The site on this Stenotrophomonas ATPase posed an awkward chemical problem: it was made entirely of loops, with a few hydrophobic side chains scattered among charged residues and exposed peptide groups. A binder had to cover the greasy parts while compensating any polar group that it cut off from water.

The target sequence was: MSTRPPYTEPRKNPNPSVVIYGPQGCGKGLHAQALREHFDLDTIVDEWDGLSKYPRLGALVLTNNPDAVTGPTTRAMHFGAAMRELNGEGSQR

The starting design, an 88-residue minibinder, was: SLTEEKFIKIMKKMVKQMLEGGDDDDEDEEDKIKFSPKVLSLVRKFYKEFLKKNGGSSFTLTSSGMMKLIRAMKTFVLNNNILRLVLS

Backbone model:
């Protein structure tokens, strides 16, 4: 009997990936799910080295490397700034 | 140890990521950045200076070594307008 696997490609998240950098132990992992939800992202990439390929869209990318290399559409911010945004402190007006 | 060939390959990966970003732009061949003779001359000079400052043949690509390399390369790329030269 032939079987055809059901295939539904995940819908691509249109939101640019967000890179969060900070020292080991700063709380990036602890707050990752809240940050992912805040930025409306689909996946978490933990322990990124700062140079290997990362998803351009839809990913919360966590790294210890403050000199991580990101592309032109990626938001990159320190963990402190990310937490301020999560808590509603980073916006003007 | 860090060879010139590996150093140039890492530099190309960094430049490509700074210009194009993540994996969604990979439908074309990845890591196909070509450095002009001028850019290659600058990168080779930087390689020699980097090794001299960082222990020469003793430099290794441990986690901390890689972070040091990325920082130095990023500074070099920005300070020497390498992205503009590659795009020209």
């Amino acid at each position: 009997m032939s079987t055809r696997p059901p295939y539904t490609e995940p819908r691509k998240n249109p939101n640019p990936s967000v890179v969060i950098y900070g020292p080991q132990g700063c709380g990036k992992g602890l707050h990752a799910q809240a940050l992912r939800e805040h930025f409306d992202l689909d996946t978490i990439v933990d322990e990124w080295d700062g140079l290997s390929k990362y998803p351009r869209l839809g990913a919360l990318v966590l790294t210890n490397n403050p000199d991580a290399v990101t592309g032109p559409t990626t938001r990159a911010m320190h963990f402190g700034a990310a937490m301020r945004e999560l808590n509603g402190e980073g916006s003007q007006r | 140890s860090l060879t010139e060939e590996k150093f140039i390959k890492i530099m190309k990966k960094m430049v490509k990521q700074m210009l194009e970003g993540g994996d969604d732009d990979d439908e074309d061949e990845e890591d196909k950045i070509k450095f002009s003779p001028k850019v290659l001359s600058l990168v080779r000079k930087f390689y020699k200076e980097f090794l001299k400052k960082n222990g020469g043949s003793s430099f290794t690509l441990t986690s901390s070594g890689m972070m040091k390399l990325i920082r130095a390369m990023k500074t070099f790329v920005l300070n020497n307008n390498i992205l503009r030269l590659v795009l020209s």

All structures and effects on binding described here came from computational prediction, not from experiment.

In the starting model, the binder's first helix set K13 against target L51, and M14 and M18 against target V69. Binder Q17 hydrogen-bonded to the backbone of target L51 and V69 while lying against Y54 and V69. In the binder loop that followed, D23, D24 and D25 ran along target K53, Y54 and R56. The third helix brought binder M67, I70, R71 and K74 to a patch formed by target L51, N65, D67 and A68. Each candidate was a mutation of the parent, meaning the best binder at that point, and was judged against it.

## Candidate 1: M67->I

With M67->I, recognition of the target was predicted to deteriorate. This third-helix position rested against target N65 both before and after, so the contacts did not explain the loss. A branched side chain may have fitted less comfortably than flexible methionine. The starting design remained the parent.

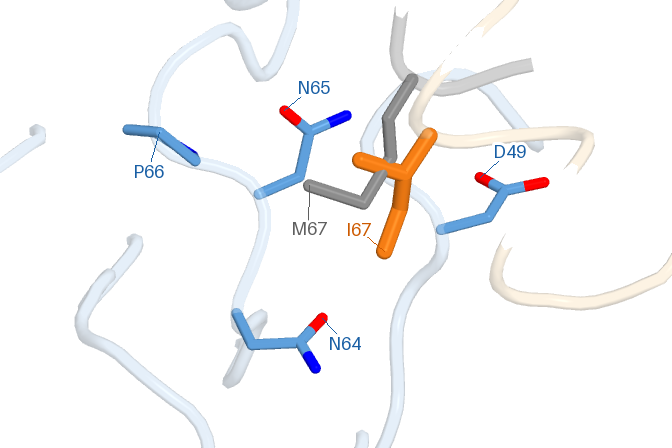
M67->I beside target D49, N64, N65 and P66, with the old side chain in gray, the new one in orange and target residues in blue. In every panel, a dashed line is a polar contact in that particular model; only those that persist from model to model count as bonds in the text.

## Candidate 2: Q17->I

Predicted affinity for the Q17->I variant fell sharply. The model could not place the binder reliably, leaving no new contacts to interpret. Isoleucine lacks the amide that had bonded to the backbone of target L51 and V69, which was a plausible cause. Q17 stayed.

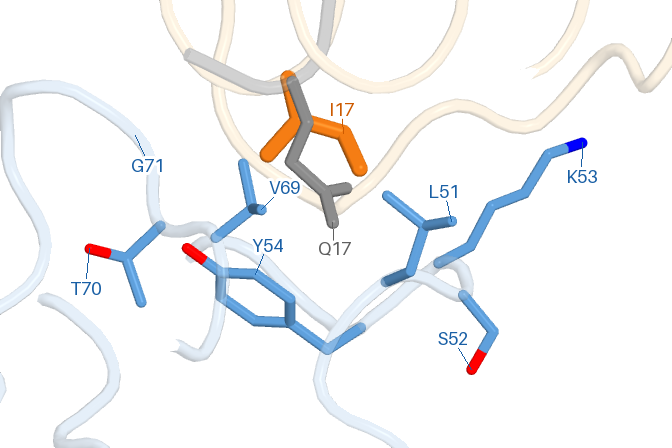
Q17->I with target L51, Y54, V69 and their neighbours.

## Candidate 3: M67->S

Under M67->S, modelled binding was worse. Serine only grazed target N65, where methionine had made firm contact, and binder D24 came away from target R56. Together with the isoleucine result, this suggested that the position benefited from a long, pliable side chain. The mutation was dropped.

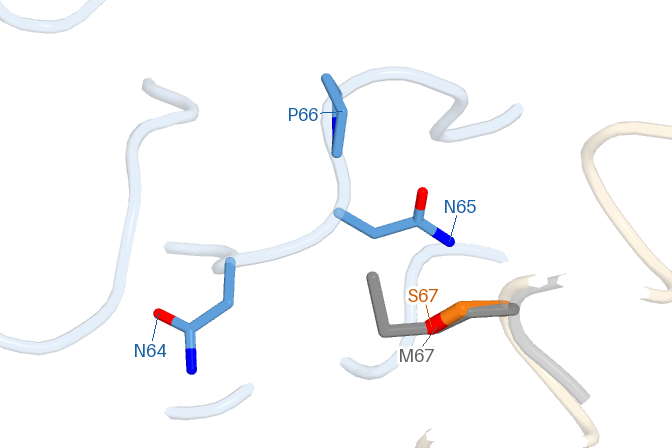
M67->S near target N64, N65 and P66.

## Candidate 4: K13->W

When K13->W was made in the first helix, predicted recognition deteriorated badly. Lysine had lain against target L51, whereas the tryptophan variant gave no trustworthy arrangement of the complex. A broad, rigid ring may have been a poor substitute for a slender, charged chain, even beside a leucine. The parent was unchanged.

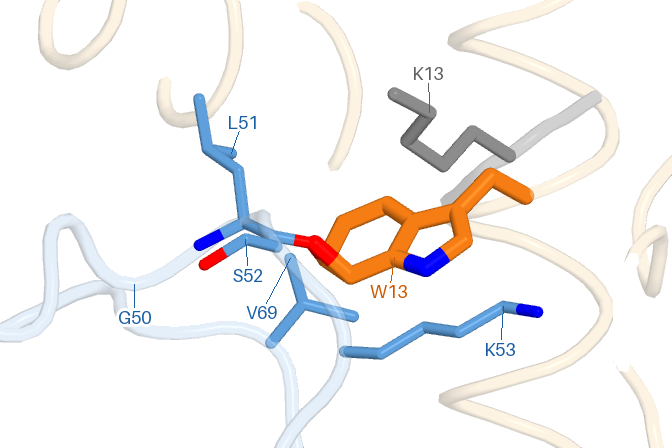
K13->W with target G50, L51, S52, K53 and V69.

## Candidate 5: K13->R

Predicted affinity for the K13->R variant went up. Arginine kept the contact with target L51, added a hydrogen bond to its backbone and reached target K53. In the binder loop, G22 and D23 gained backbone hydrogen bonds to target Y54 and R56 respectively, although D24 lost its packing against R56.

Arginine retains lysine's charge and flexible stem but ends in a wider group of hydrogen-bond donors, which probably suited the exposed target backbone. This candidate became the parent.

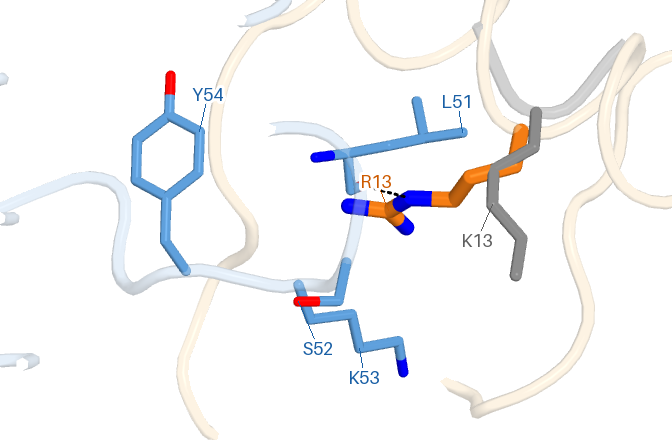
K13->R beside target L51, S52, K53 and Y54.

## Candidate 6: L19->F

Under L19->F, computed binding was essentially unaffected. Leucine at this first-helix position only brushed target P72, and phenylalanine did no more. The position seemed too peripheral for extra hydrophobic surface to count, and L19 was kept.

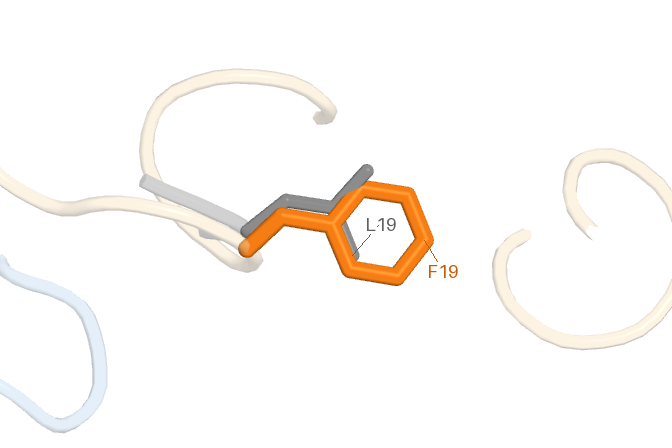
L19->F, with no target residue near enough to be drawn.

## Candidate 7: Q17->V

With Q17->V, recognition was expected to weaken. Valine touched target V69 and T70 but gave up glutamine's hydrogen bonds to the target backbone and its contact with Y54. Binder G22 and D23 also lost their backbone bonds to target Y54, and binder D24 lost the salt bridge to target R56 that it made in the parent. Hydrophobic contact apparently could not replace the amide, and the parent stood.

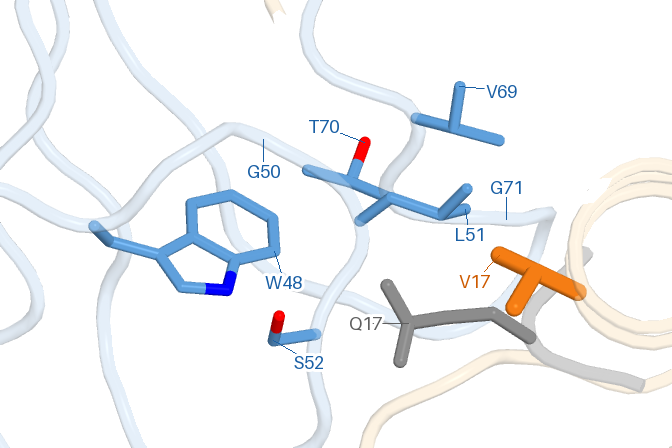
Q17->V among target W48, L51, V69 and T70.

## Candidate 8: Q17->M

Predicted affinity for the Q17->M variant dropped steeply. Methionine nestled against target L51, Y54 and V69, but without glutamine's hydrogen bonds. New bonds elsewhere, from binder R13 to the backbone of target S52 and from the backbone of binder E20 to target T73, did not compensate. Because methionine has a similar reach to glutamine, the result pointed to the polar tip as the important feature. The mutation was discarded.

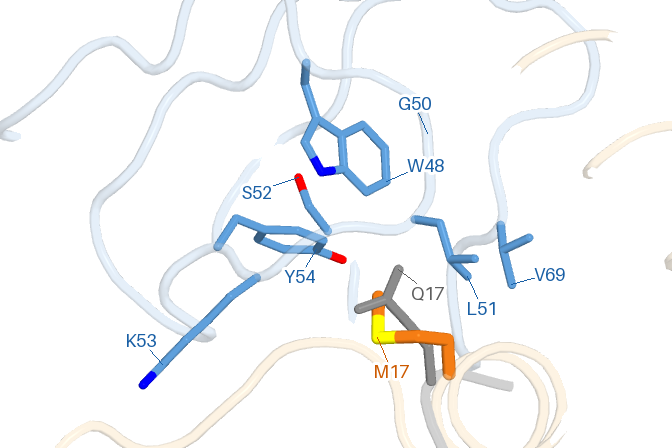
Q17->M among target W48, L51, Y54 and V69.

## Candidate 9: R13->F

Under R13->F, modelled binding was much worse. The ring lay against target L51, S52 and K53 but could not reproduce arginine's hydrogen bond to the L51 backbone. Backbone bonds from binder G22 and D23 to the target also disappeared. As with tryptophan, an aromatic group seemed ill suited to a position that had held a flexible cation. R13 was retained.

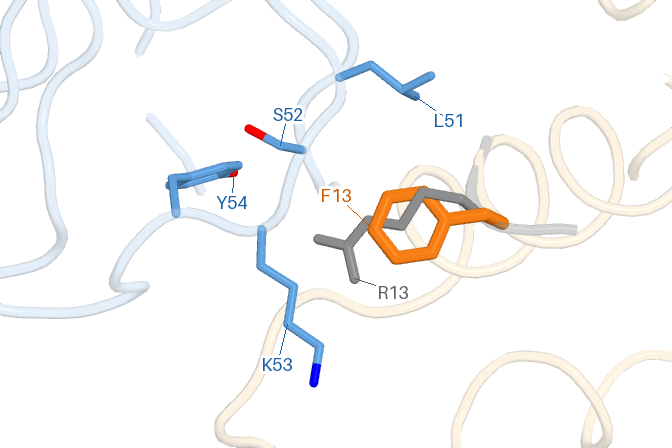
R13->F beside target L51, S52, K53 and Y54.

## Candidate 10: Q17->I

When Q17->I was made on the parent carrying R13, predicted recognition deteriorated severely. This time the contacts could be read: isoleucine met target V69 and T70, as valine had, with no hydrogen bonds to the target backbone. Binder M18 lost target V69, binder G22 lost target Y54, and binder D23 lost target K53, while binder M67 picked up target N64. Removing the amide appeared to unsettle its neighbours as well. The parent did not change.

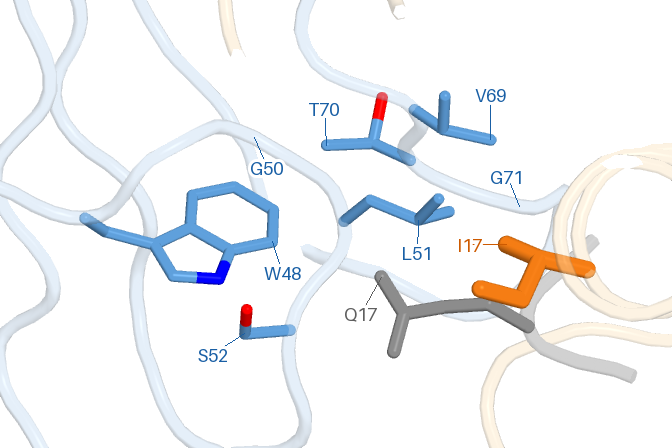
Q17->I with target W48, L51, V69 and T70.

## Candidate 11: G22->P

Predicted affinity for the G22->P variant stayed about the same. This loop glycine had made a backbone hydrogen bond to target Y54. Proline, which has no backbone NH, instead pressed against target Y54, P55 and R56, and binder D23 lost its own bond to Y54. Either the changes balanced or these loop contacts carried little weight. The mutation was not carried forward.

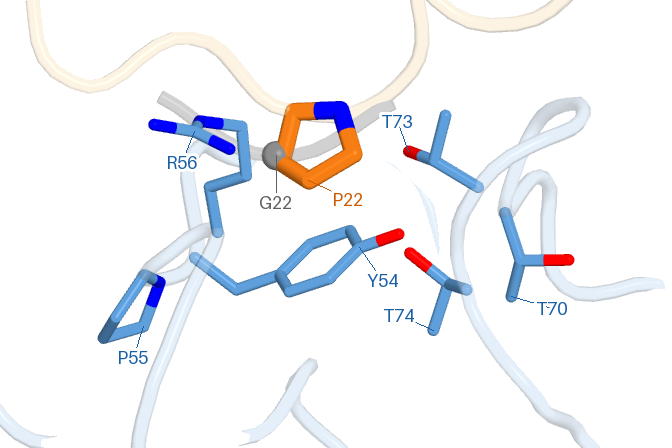
G22->P near target Y54, P55 and R56.

## Candidate 12: G22->Y

Under G22->Y, computed binding was little changed. Tyrosine lost glycine's bond to target Y54 and found no lasting partner. Binder D23 let go of target K53, Y54 and R56, while binder D24 gained a backbone hydrogen bond to K53. That so much rearrangement cost so little suggested that the loop's exact bonding pattern was not essential. G22 stayed.

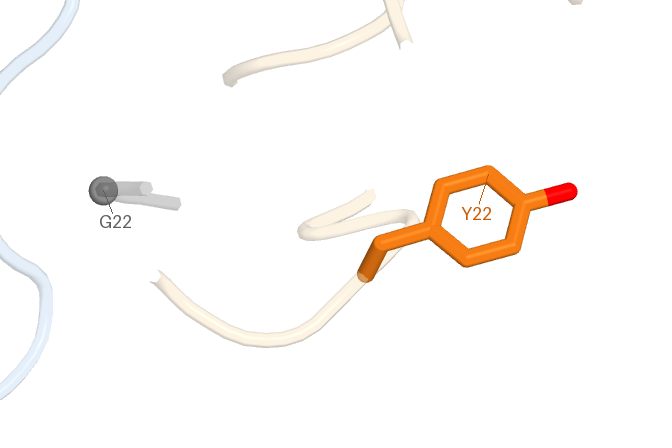
G22->Y with the old binder superimposed on the new pose and no target residue close enough to be drawn.

## Candidate 13: D23->V

With D23->V, recognition of the target was predicted to improve. Valine preserved this loop residue's contact with target K53 and its backbone-to-backbone hydrogen bonds with target Y54 and R56. Binder E29 gained a backbone hydrogen bond to K53. Meanwhile, binder R13 lost its bond to the target L51 backbone and sat close to the like charge of K53.

The unchanged contacts at position 23 did not explain the gain. Valine favors an extended backbone and may have steadied the pairing with the target, or it may have sat better against the hydrocarbon stem of K53. This candidate, carrying R13 and V23, became the parent.

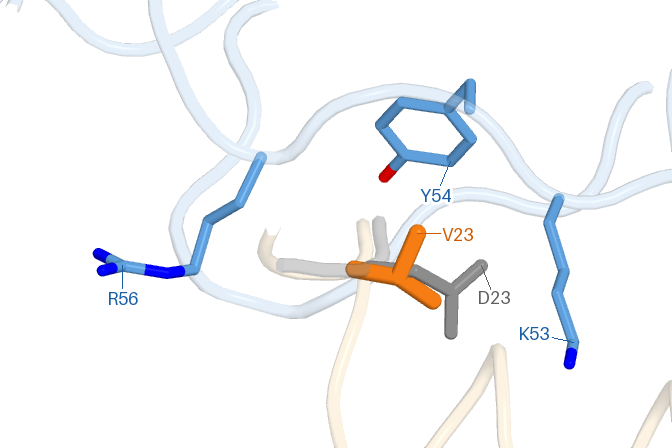
D23->V beside target K53, Y54 and R56.

## Candidate 14: Q17->I

Predicted affinity for the Q17->I variant of the new parent went down by a wide margin. Glutamine had still been bridging the backbone of target L51 and V69, and with isoleucine the model found no dependable placement for the binder. The altered loop had evidently not eased the need for Q17, which was kept.

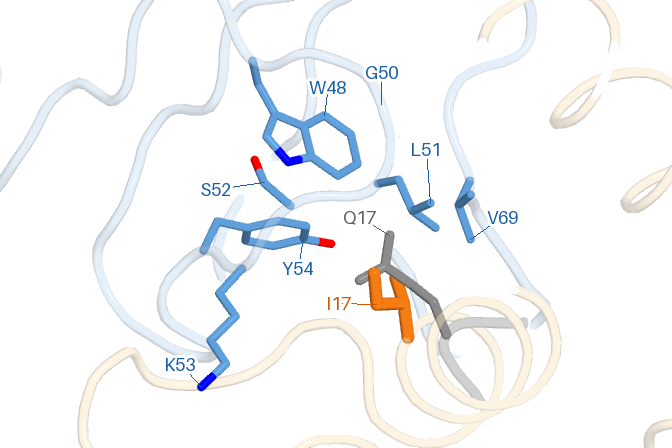
Q17->I among target W48, L51, Y54 and V69.

## Candidate 15: S41->A

Under S41->A, modelled binding was about the same. Neither residue made a persistent contact with the target from this second-helix position, which probably explained the indifference. A salt bridge appeared between binder D25 and target K12 but brought no evident benefit. The mutation was not adopted.

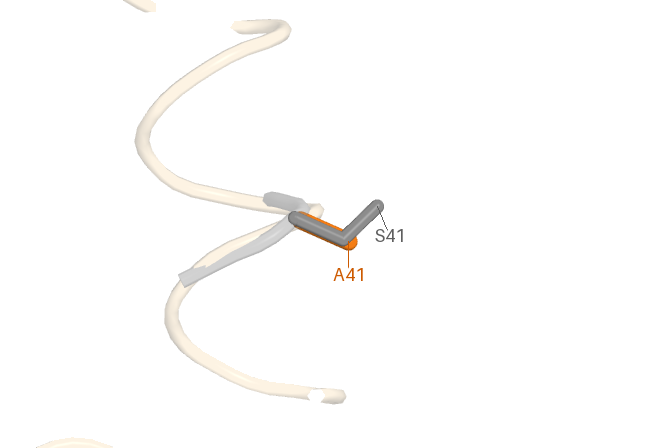
S41->A, with no target residue near enough to be shown.

## Candidate 16: M14->Y

When M14->Y was made in the first helix, predicted recognition deteriorated greatly. Tyrosine contacted target L51 and V69, just as methionine did in the parent. Binder R13 even regained its bond to the L51 backbone, binder I70 reached target G50, and binder K74 formed a salt bridge with target D67.

These contacts did not account for the loss. Possibly the stiff ring and its hydroxyl fitted poorly against aliphatic side chains to which methionine could mould itself. M14 was retained.

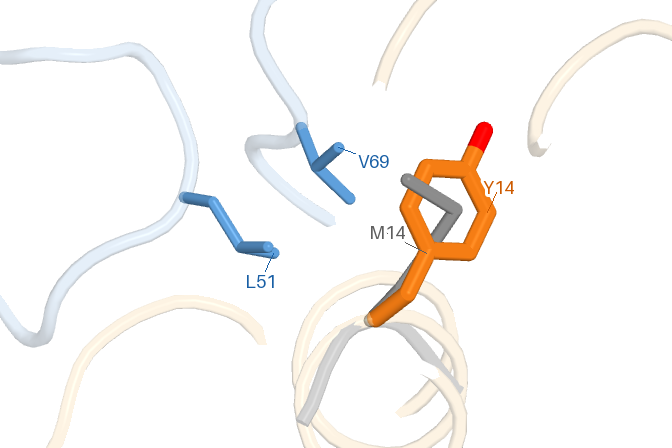
M14->Y against target L51 and V69.

## Candidate 17: R13->G

Predicted affinity for the R13->G variant went down. Glycine removed the positive charge near target K53, but it also gave up arginine's contacts with target L51 and K53, and binder E29 lost its backbone bond to K53. Arginine therefore seemed useful even without its hydrogen bond, although glycine's tendency to loosen a helix may also have contributed. The parent was kept.

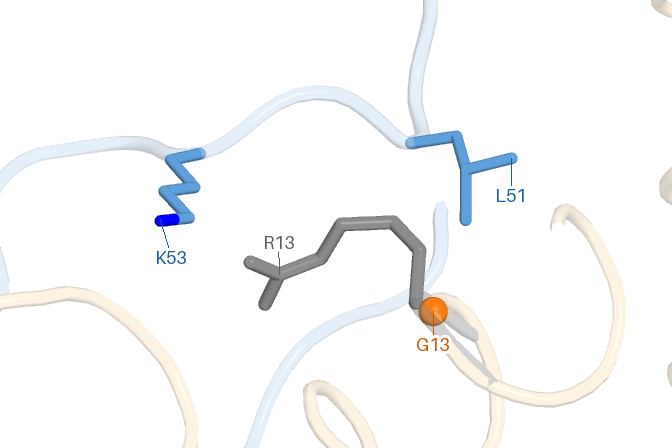
R13->G beside target L51 and K53.

## Candidate 18: R71->K

Under R71->K, computed binding was effectively unaltered. Lysine leaned on target D67 from the third helix, as arginine had. Either long, positive side chain appeared adequate beside this acidic residue, and the parent kept R71.

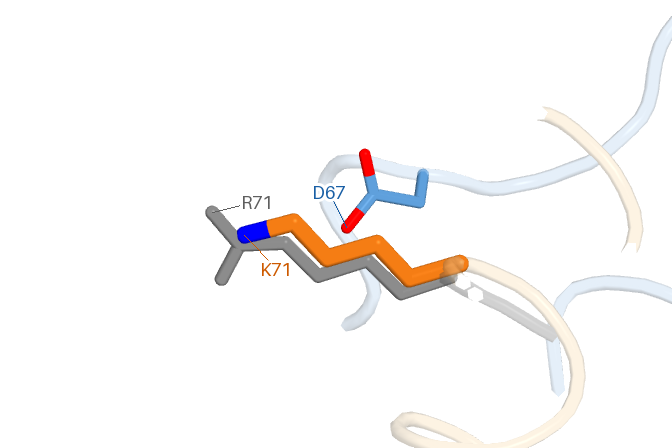
R71->K beside target D67.

## The resulting design

The best design was candidate 13, which carried K13->R/D23->V. It was predicted to bind far better than the starting design, and its interface was modelled with confidence.

Its sequence was: SLTEEKFIKIMKRMVKQMLEGGVDDDEDEEDKIKFSPKVLSLVRKFYKEFLKKNGGSSFTLTSSGMMKLIRAMKTFVLNNNILRLVLS

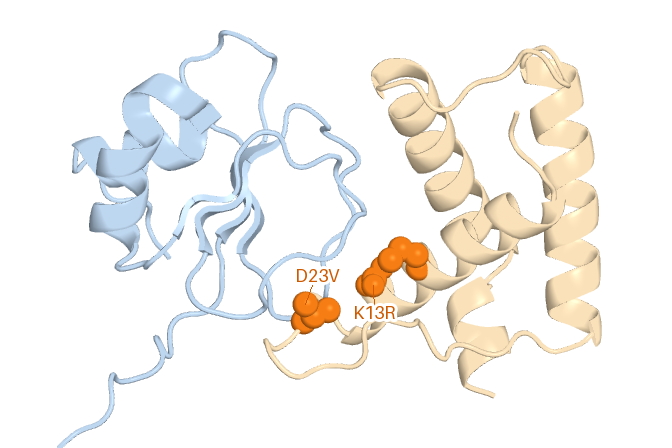
The whole final complex, with the target in pale blue, the binder in pale orange and the side chains changed by K13->R/D23->V as orange spheres.

## What the predictions favored

The predictions most consistently favored glutamine at binder position 17, where its amide bonded to the backbone of target L51 and V69. Every hydrophobic replacement tried lowered predicted affinity, even one of similar length. Around that polar anchor, binder M14 and M18 covered target V69, with M14 also meeting L51. Position 13 favored a long, flexible cation, with arginine ahead of lysine.

In the binder loop, valine was preferred to aspartate at position 23, where the backbone paired with target Y54 and R56. On the third helix, position 67 favored methionine beside target N65, and position 71 accepted arginine or lysine beside target D67. Binder I70 and K74 also met D67, but like M18 they were never varied. The mutations tried at binder positions 19, 22 and 41 made little difference.

The changes to avoid in the binder, by these predictions, were removing the amide at 17, placing aromatic rings at 13 or 14, and shortening the side chains at 13 or 67. Added contacts alone were a poor guide: this site favored adaptable side chains over its hydrophobic residues and a polar partner for its exposed backbone.